# A minibinder against a bacterial polymerase nucleotidyl transferase domain-containing protein

The starting design is an 85-residue helical minibinder against a bacterial polymerase nucleotidyl transferase domain-containing protein.

Target sequence: MVEKKIKRIIQKFVAILLDKGVRIEQVILYGSYASGNINPYSDIDIAIISPDFGNDKFEESKLLLQTAWRVDPRLQPVPISSESFAKNSWIPLFHQIKEYGIEIKAA

Starting design: HETPAEAIRKLFNAGKTKRAEILALVIFMDPENPSDEEKRLVIRLSALFDELLSLEEAGEVDAANRVRKQVMPVIDRLQAIKQAQ

In silico complex, binder last:
Amino acid sequence: MVEKKIKRIIQKFVAILLDKGVRIEQVILYGSYASGNINPYSDIDIAIISPDFGNDKFEESKLLLQTAWRVDPRLQPVPISSESFAKNSWIPLFHQIKEYGIEIKAA
Amino acid sequence: HETPAEAIRKLFNAGKTKRAEILALVIFMDPENPSDEEKRLVIRLSALFDELLSLEEAGEVDAANRVRKQVMPVIDRLQAIKQAQ
């Protein structure tokens, strides 16, 4: 179970992205906060699955990081194309997210 | 303008390993229509980053440095493959 405070942080970040016009299909928490192996220095690793991602991955990553930093500096977002996420379970990160990730509903 | 591999190298040189991993994940670990070589390199890169971050968290400086030296050749090869397409 994800703590209420962590969910609120993620939902605030997602709300800002939605306000910027990003279409979001899924938000998936993975890594330490999904597994429960949390220490004070653990990142909040979140995957943002969107049909709008994949065209300029460098700029997409910069946008997400800049936005995340203003919400909570522990957030480490990764932009993922909806199409690639559906097709490419062989990618270790996508496999991890699909098998062990916790989907977070937008508020 | 700098290439993604150059950007990642700068992040490593600045000691920003987690940021380097995120950028590598975004740019190189989701190739379009990957060859078998690209798939092997992506899988190796993922394993190297997992090991590197674990060693850094454990304070294993010498071991982390040895793993770090293996990361950039993989990224450089993935960059070269992208540029040839």
């Amino acid at each position: 179970m994800v703590e209420k405070k962590i969910k609120r942080i993620i939902q605030k970040f997602v709300a800002i992205l939605l306000d910027k016009g990003v279409r979001i299909e899924q938000v998936i928490l993975y890594g330490s906060y999904a597994s429960g192996n949390i220490n004070p220095y653990s990142d909040i690793d979140i995957a943002i699955i969107s049909p709008d991602f994949g065209n300029d991955k460098f700029e997409e990553s910069k946008l997400l990081l800049q936005t995340a930093w203003r919400v909570d500096p522990r957030l480490q977002p990764v932009p993922i194309s909806s199409e690639s996420f559906a097709k490419n379970s062989w990618i270790p990160l996508f496999h991890q997210i699909k098998e062990y990730g916790i989907e977070i509903k937008a508020a | 303008h700098e290439t993604p591999a150059e950007a990642i190298r700068k992040l490593f040189n600045a000691g920003k390993t987690k940021r380097a991993e995120i950028l590598a994940l975004v740019i190189f670990m989701d190739p379009e229509n990957p060859s078998d070589e690209e798939k092997r390199l992506v899988i190796r890169l993922s394993a190297l980053f997992d090991e590197l971050l674990s060693l850094e968290e454990a304070g294993e400086v010498d071991a982390a440095n040895r793993v770090r030296k293996q990361v950039m050749p993989v990224i450089d090869r993935l960059q070269a493959i992208k540029q040839a397409q």

The binder's second helix lies across the target. Its Lys18 forms salt bridges with target Asp43 and Asp45, while Leu23, Val26 and Ile27 cover the surface around target Lys57 and Phe58. In the following loop, Asp30 hydrogen bonds to target Lys57 and Ser84. The third helix rests against target Trp90 and Pro92.

All structures and binding effects here come from computation, not measurement. Each variant is built on the running best, and swaps always name binder positions.

## E21M, L25N and M29S

Compared with the starting design, E21M, L25N and M29S produce tighter predicted binding. Asn25 keeps the leucine's contact with target Leu93, Ser29 only grazes the target, and position 21 stays out of the interface. Binder Val26 shifts from target Ser61 to Val78. No single swap can take the credit, and all three carry forward.

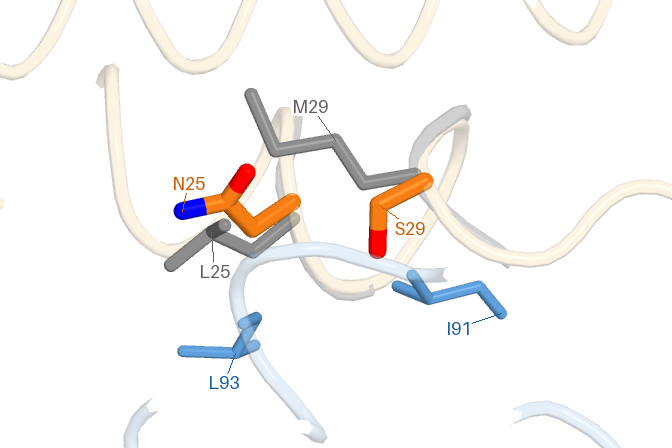
M29S and L25N near target Ile91 and Leu93, with old side chains gray, new ones orange and target residues blue. The close-ups each come from a single predicted structure, whose polar contacts are dashed; the description keeps to bonds found in a majority of the models.

## I22T, K39R and V42M

Following I22T, K39R and V42M, predicted binding is reduced. The smaller Thr22 gives up packing against target Gln76, and neither Arg39 nor Met42 holds target Trp90 as its predecessor did. Target Asp43 trades binder Lys18 for Arg19. Lost packing at both sites is a plausible cause, and the running best stands.

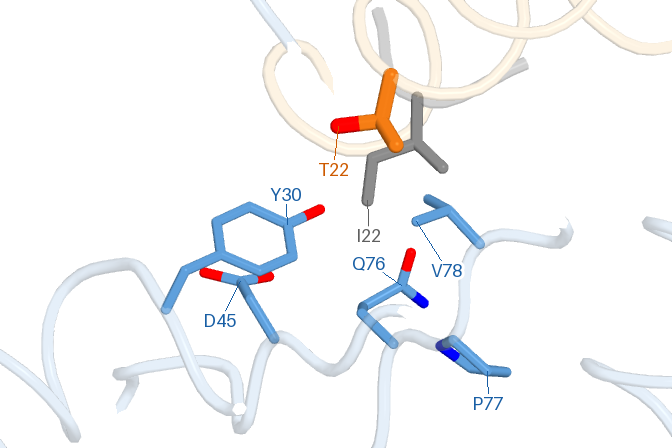
I22T beside target Tyr30, Gln76 and Val78.

## E32P, E38Q, S54A and Q79D

Together, E32P, E38Q, S54A and Q79D are a predicted gain for binding. None of these positions steadily touches the target before or after, so contacts do not explain it. Proline may stiffen the loop and alanine may favor the helix, but neither is tested alone. All four are kept.

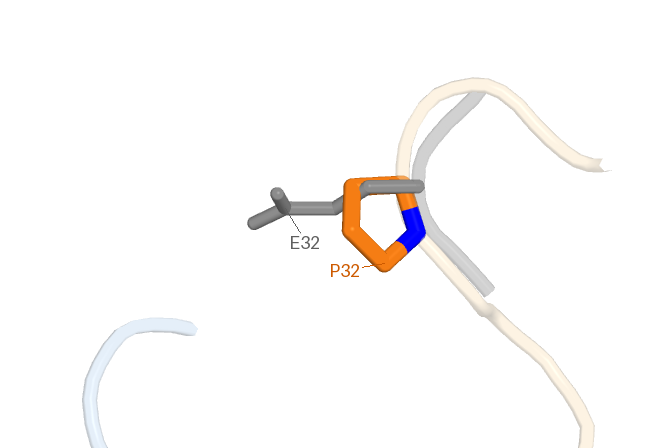
E32P, with no target residue close enough to draw.

## R19D, V26F and D30T

With R19D, V26F and D30T in place, the binder plausibly binds much worse, and no reliable pose emerges. Val26 had fitted against target Lys57, Val78 and Pro79, where phenylalanine may be too bulky. Asp30 had hydrogen bonded to target Lys57, Ser84 and Asn88, and Asp19 could bring negative charge near target Asp43. Any of these might contribute, and none is kept.

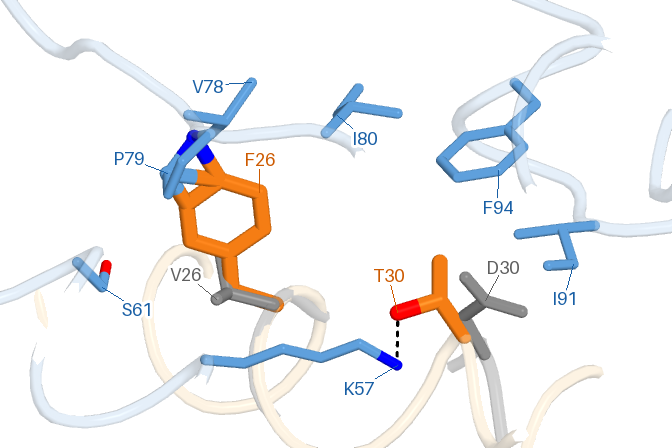
D30T and V26F among target Lys57, Val78, Pro79, Ile91 and Phe94.

## K16D

Introducing K16D is expected to raise binding. Neither side chain steadily contacts the target, but nearby binder Arg19 now forms a salt bridge with target Asp43. The effect may be indirect: an aspartate just ahead of a helix can stabilize its first turn, which could help position the arginine. Asp16 joins the running best.

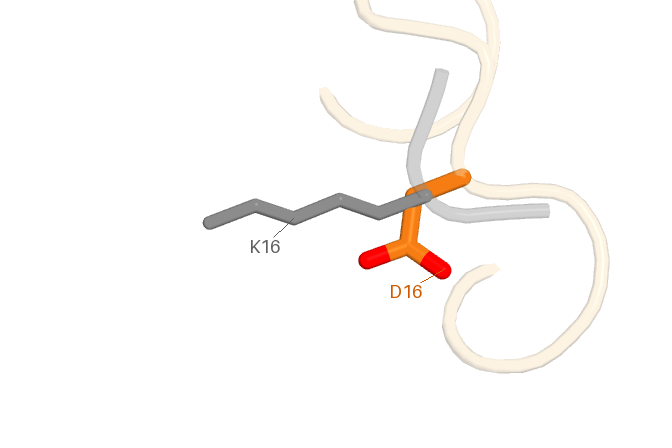
K16D, with no target residue near enough to be shown.

## R19K

Versus the running best, the R19K variant is predicted to be a much weaker binder. The salt bridge to target Asp43 disappears, and lysine merely brushes target Gln76. Positive charge alone seems insufficient here, perhaps because arginine reaches farther and offers a broader hydrogen-bonding group. Arg19 stays.

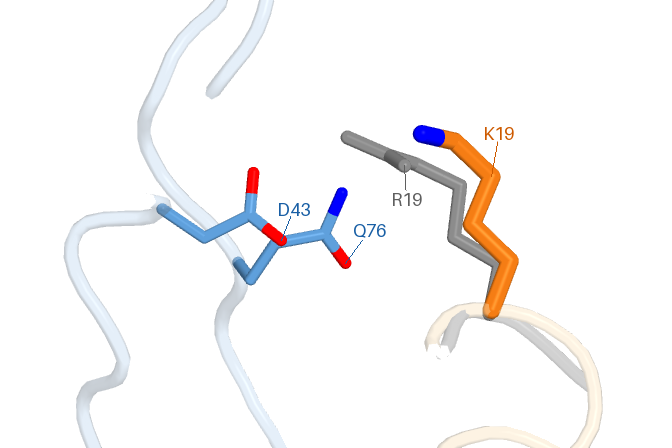
R19K with target Asp43 and Gln76.

## R19K, D30G, P34A and V42K

R19K, D30G, P34A and V42K produce far looser predicted binding, with no dependable pose. R19K is already costly alone. In addition, Gly30 lacks the side chain that bonded to target Ser84 and Asn88, while Ala34 and Lys42 replace nonpolar partners of target Trp90. Their separate costs are unknown, and the variant is dropped.

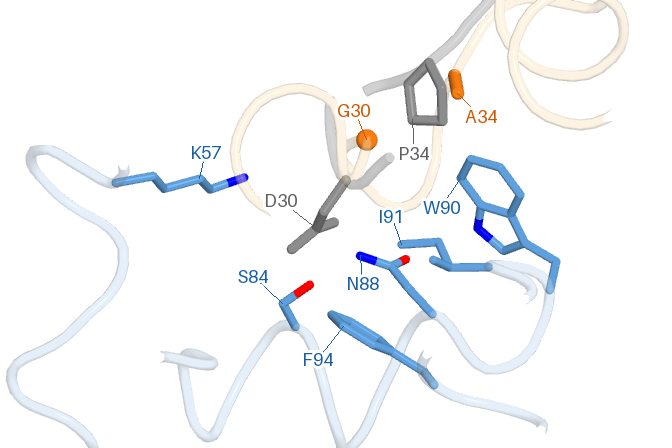
D30G and P34A near target Lys57, Ser84, Asn88 and Trp90.

## A7M, K18A, L23F and V26I

Following A7M, K18A, L23F and V26I, predicted binding falls sharply. Ala18 cannot form the lysine's salt bridges to target Asp43 and Asp45, and Phe23 loses the leucine's packing on target Phe58. Met7 still meets that ring, and Ile26 keeps the valine's partners while adding target Ser61. Positions 18 and 23 are the likelier culprits, but all four swaps are discarded.

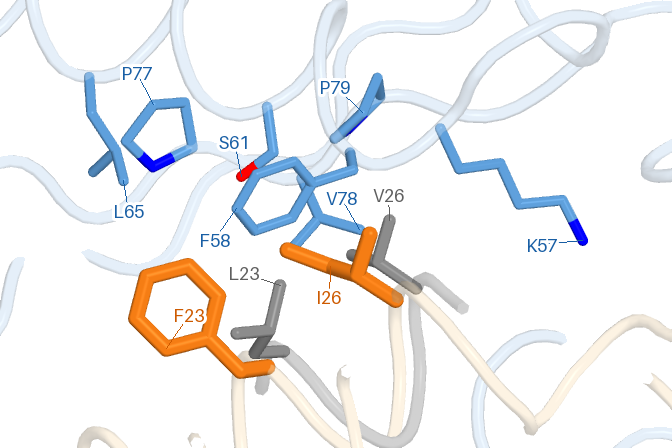
V26I and L23F facing target Lys57, Phe58, Ser61 and Pro79.

## K18E, N25Y and K39R

The combination of K18E, N25Y and K39R is a large predicted loss for binding. Tyr25 extends its packing from target Leu93 to Ile91 and Pro92, and Arg39 stays on target Trp90. Glu18, however, loses the bridges to target Asp43 and Asp45 and may be repelled by them. Binder Asp30 also loses its backbone hydrogen bond to target Lys57. The running best is unchanged.

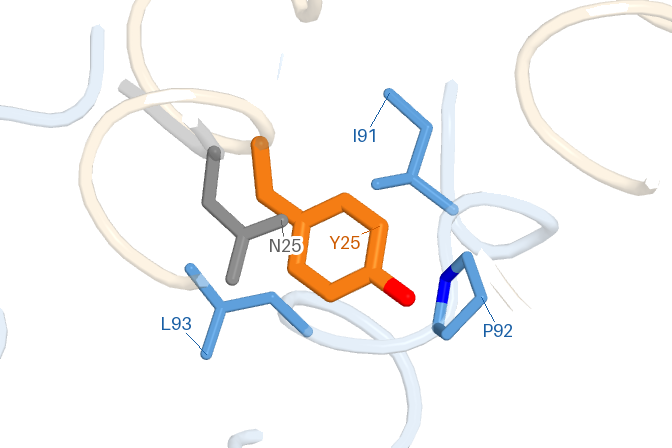
N25Y against target Ile91, Pro92 and Leu93.

## K39E

With K39E in place, the binder plausibly binds much worse. Glutamate still lies against target Trp90, so the contacts alone give no explanation. An aromatic face generally suits a neighboring positive charge better than a negative one, which may matter here. Lys39 is retained.

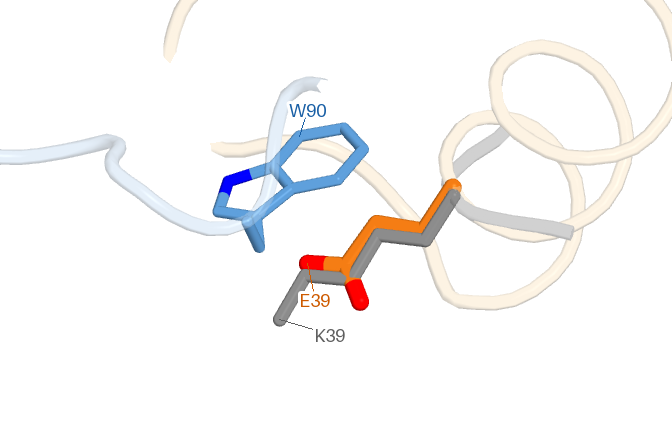
K39E next to target Trp90.

## R19Q

Introducing R19Q is expected to lower binding greatly. Neutral glutamine loses the salt bridge to target Asp43 and only skims target Leu65 and Gln76. Taken with R19K, this suggests that the position needs both arginine's charge and its shape. Arg19 remains.

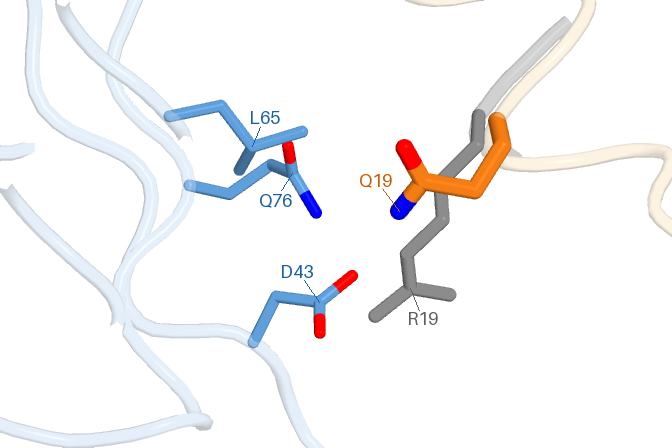
R19Q with target Asp43, Leu65 and Gln76.

## D30Q

Against the running best, the D30Q variant is probably a far weaker binder. Gln30 preserves the hydrogen bonds to target Lys57 and Ser84 and the packing on target Ile91 and Phe94, but loses the bond to target Asn88. A short, charged side chain may fit this polar site better than a longer, neutral one. Asp30 stays.

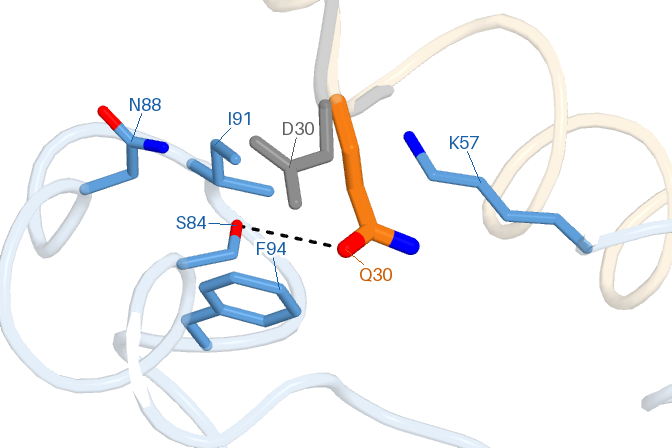
D30Q among target Lys57, Ser84, Asn88, Ile91 and Phe94.

## E2P, K18R, I22R and D30E

E2P, K18R, I22R and D30E yield much looser predicted binding. Arg22 bonds to target Asp43 and Gln76, but positions 18 and 19 lose their salt bridges. Glu30 pairs with target Lys57 yet misses target Asn88, and binder Pro4 and Ala7 leave target Phe58. The new charge pairs apparently fail to compensate, and nothing carries forward.

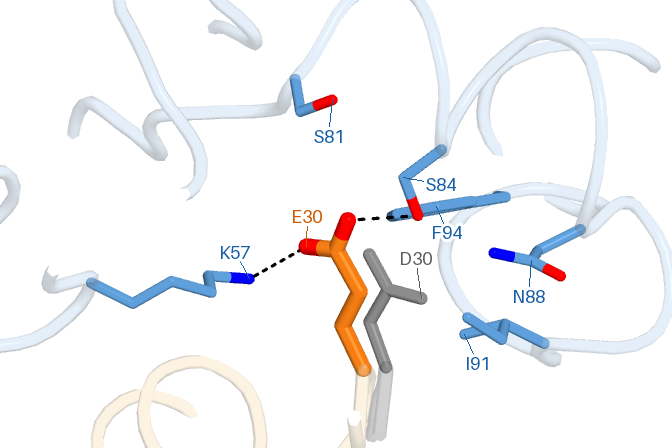
D30E near target Lys57, Ser84 and Asn88.

## A5V

Following A5V, predicted binding is enhanced. Position 5 sits in the binder's first helix and has no steady target contact as either residue, so the interface offers no direct explanation. Valine might subtly settle the helix whose Pro4 and Ala7 meet target Phe58. Val5 enters the running best.

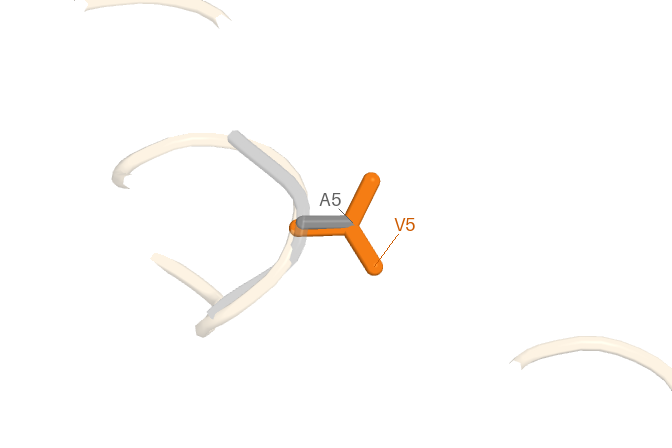
A5V, with no target residue within drawing range.

## E2D, P4E and S29H

E2D, P4E and S29H amount to a large predicted loss for binding. Asp2 makes no steady contact, and Glu4 still touches target Phe58. His29 now presses on target Lys57, Ile91 and Phe94, while binder Asp30 gains a salt bridge to that lysine but loses target Asn88 and Ile91. Histidine may crowd its neighbor, though it is not tested alone. The variant is set aside.

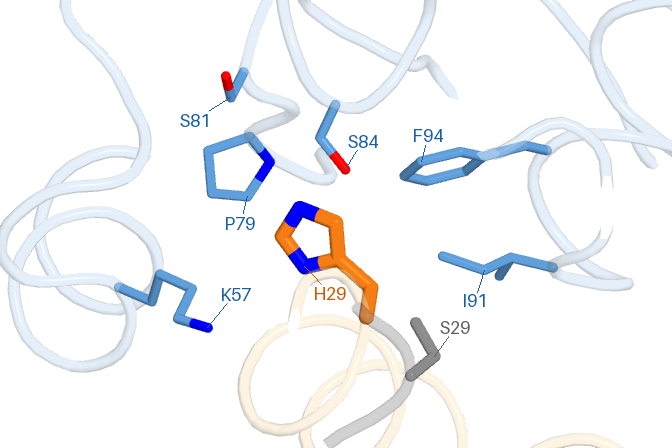
S29H beside target Lys57, Ile91 and Phe94.

## V42A

With V42A in place, the binder plausibly binds far worse. Alanine still touches target Trp90, but binder Asn25 loses target Leu93. Valine's branched side chain may supply the bulk that seats the second and third helices against this patch. Val42 is kept.

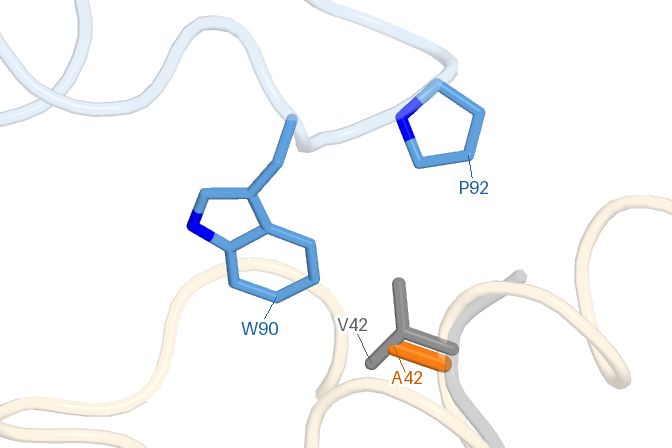
V42A near target Trp90 and Pro92.

## T3I, L23D, D30S and P31M

Introducing T3I, L23D, D30S and P31M is expected to lower binding steeply. Ile3 gains packing on target Lys57 and Phe58, but Asp23, Pro4 and Ala7 all lose that phenylalanine. Ser30 forfeits the aspartate's hydrogen bonds, and Met31 only grazes target Trp90. Charge at a nonpolar patch and a loosened loop could both contribute, and these swaps are not kept.

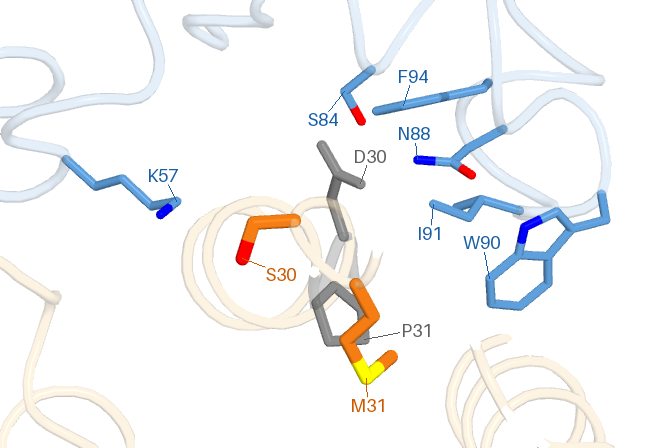
D30S and P31M near target Lys57, Ser84, Asn88 and Trp90.

## The overall best design

The best design carries A5V, K16D, E21M, L25N, M29S, E32P, E38Q, S54A and Q79D. It has a confidently modelled interface and is predicted to bind far better than the start. Of the swapped residues, only Asn25 steadily touches the target.

Final design: HETPVEAIRKLFNAGDTKRAMILANVIFSDPPNPSDEQKRLVIRLSALFDELLALEEAGEVDAANRVRKQVMPVIDRLDAIKQAQ

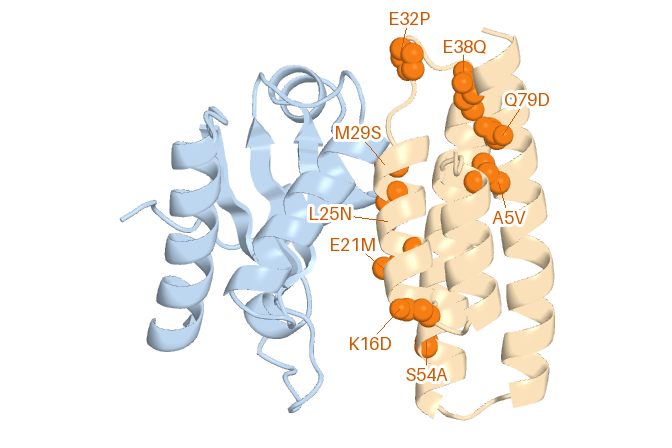
The final complex, with the target pale blue, the binder pale orange and side chains that differ from the start as orange spheres.

## What this target wants from a binder

At target Asp43 and Asp45, the predictions favor positive charge from binder Lys18 and Arg19. Arginine outperforms both lysine and glutamine at position 19, although its salt bridge is not a steady feature of the final model. Support for Lys18 comes from its contacts and from combined swaps.

Across the middle, the predictions favor modest nonpolar side chains: binder Pro4, Ala7, Leu23 and Ile27 on target Phe58, Ile22 on target Gln76, and Val26 on target Val78 and Pro79. In the loop they favor Asp30, whose short side chain reaches target Ser84 and Asn88. Around target Trp90 and Pro92, binder Pro34, Lys39, Val42, Ile43 and Ser46 complete the interface, with single swaps supporting lysine over glutamate at 39 and valine over alanine at 42.

The predictions argue against replacing Arg19 or Asp30, placing negative charge at 39, or shrinking Val42. Less certainly, they also discourage acids at 18 and 23 and rings at 23, 26 and 29. They favor preserving the contacting core and refining the positions around it.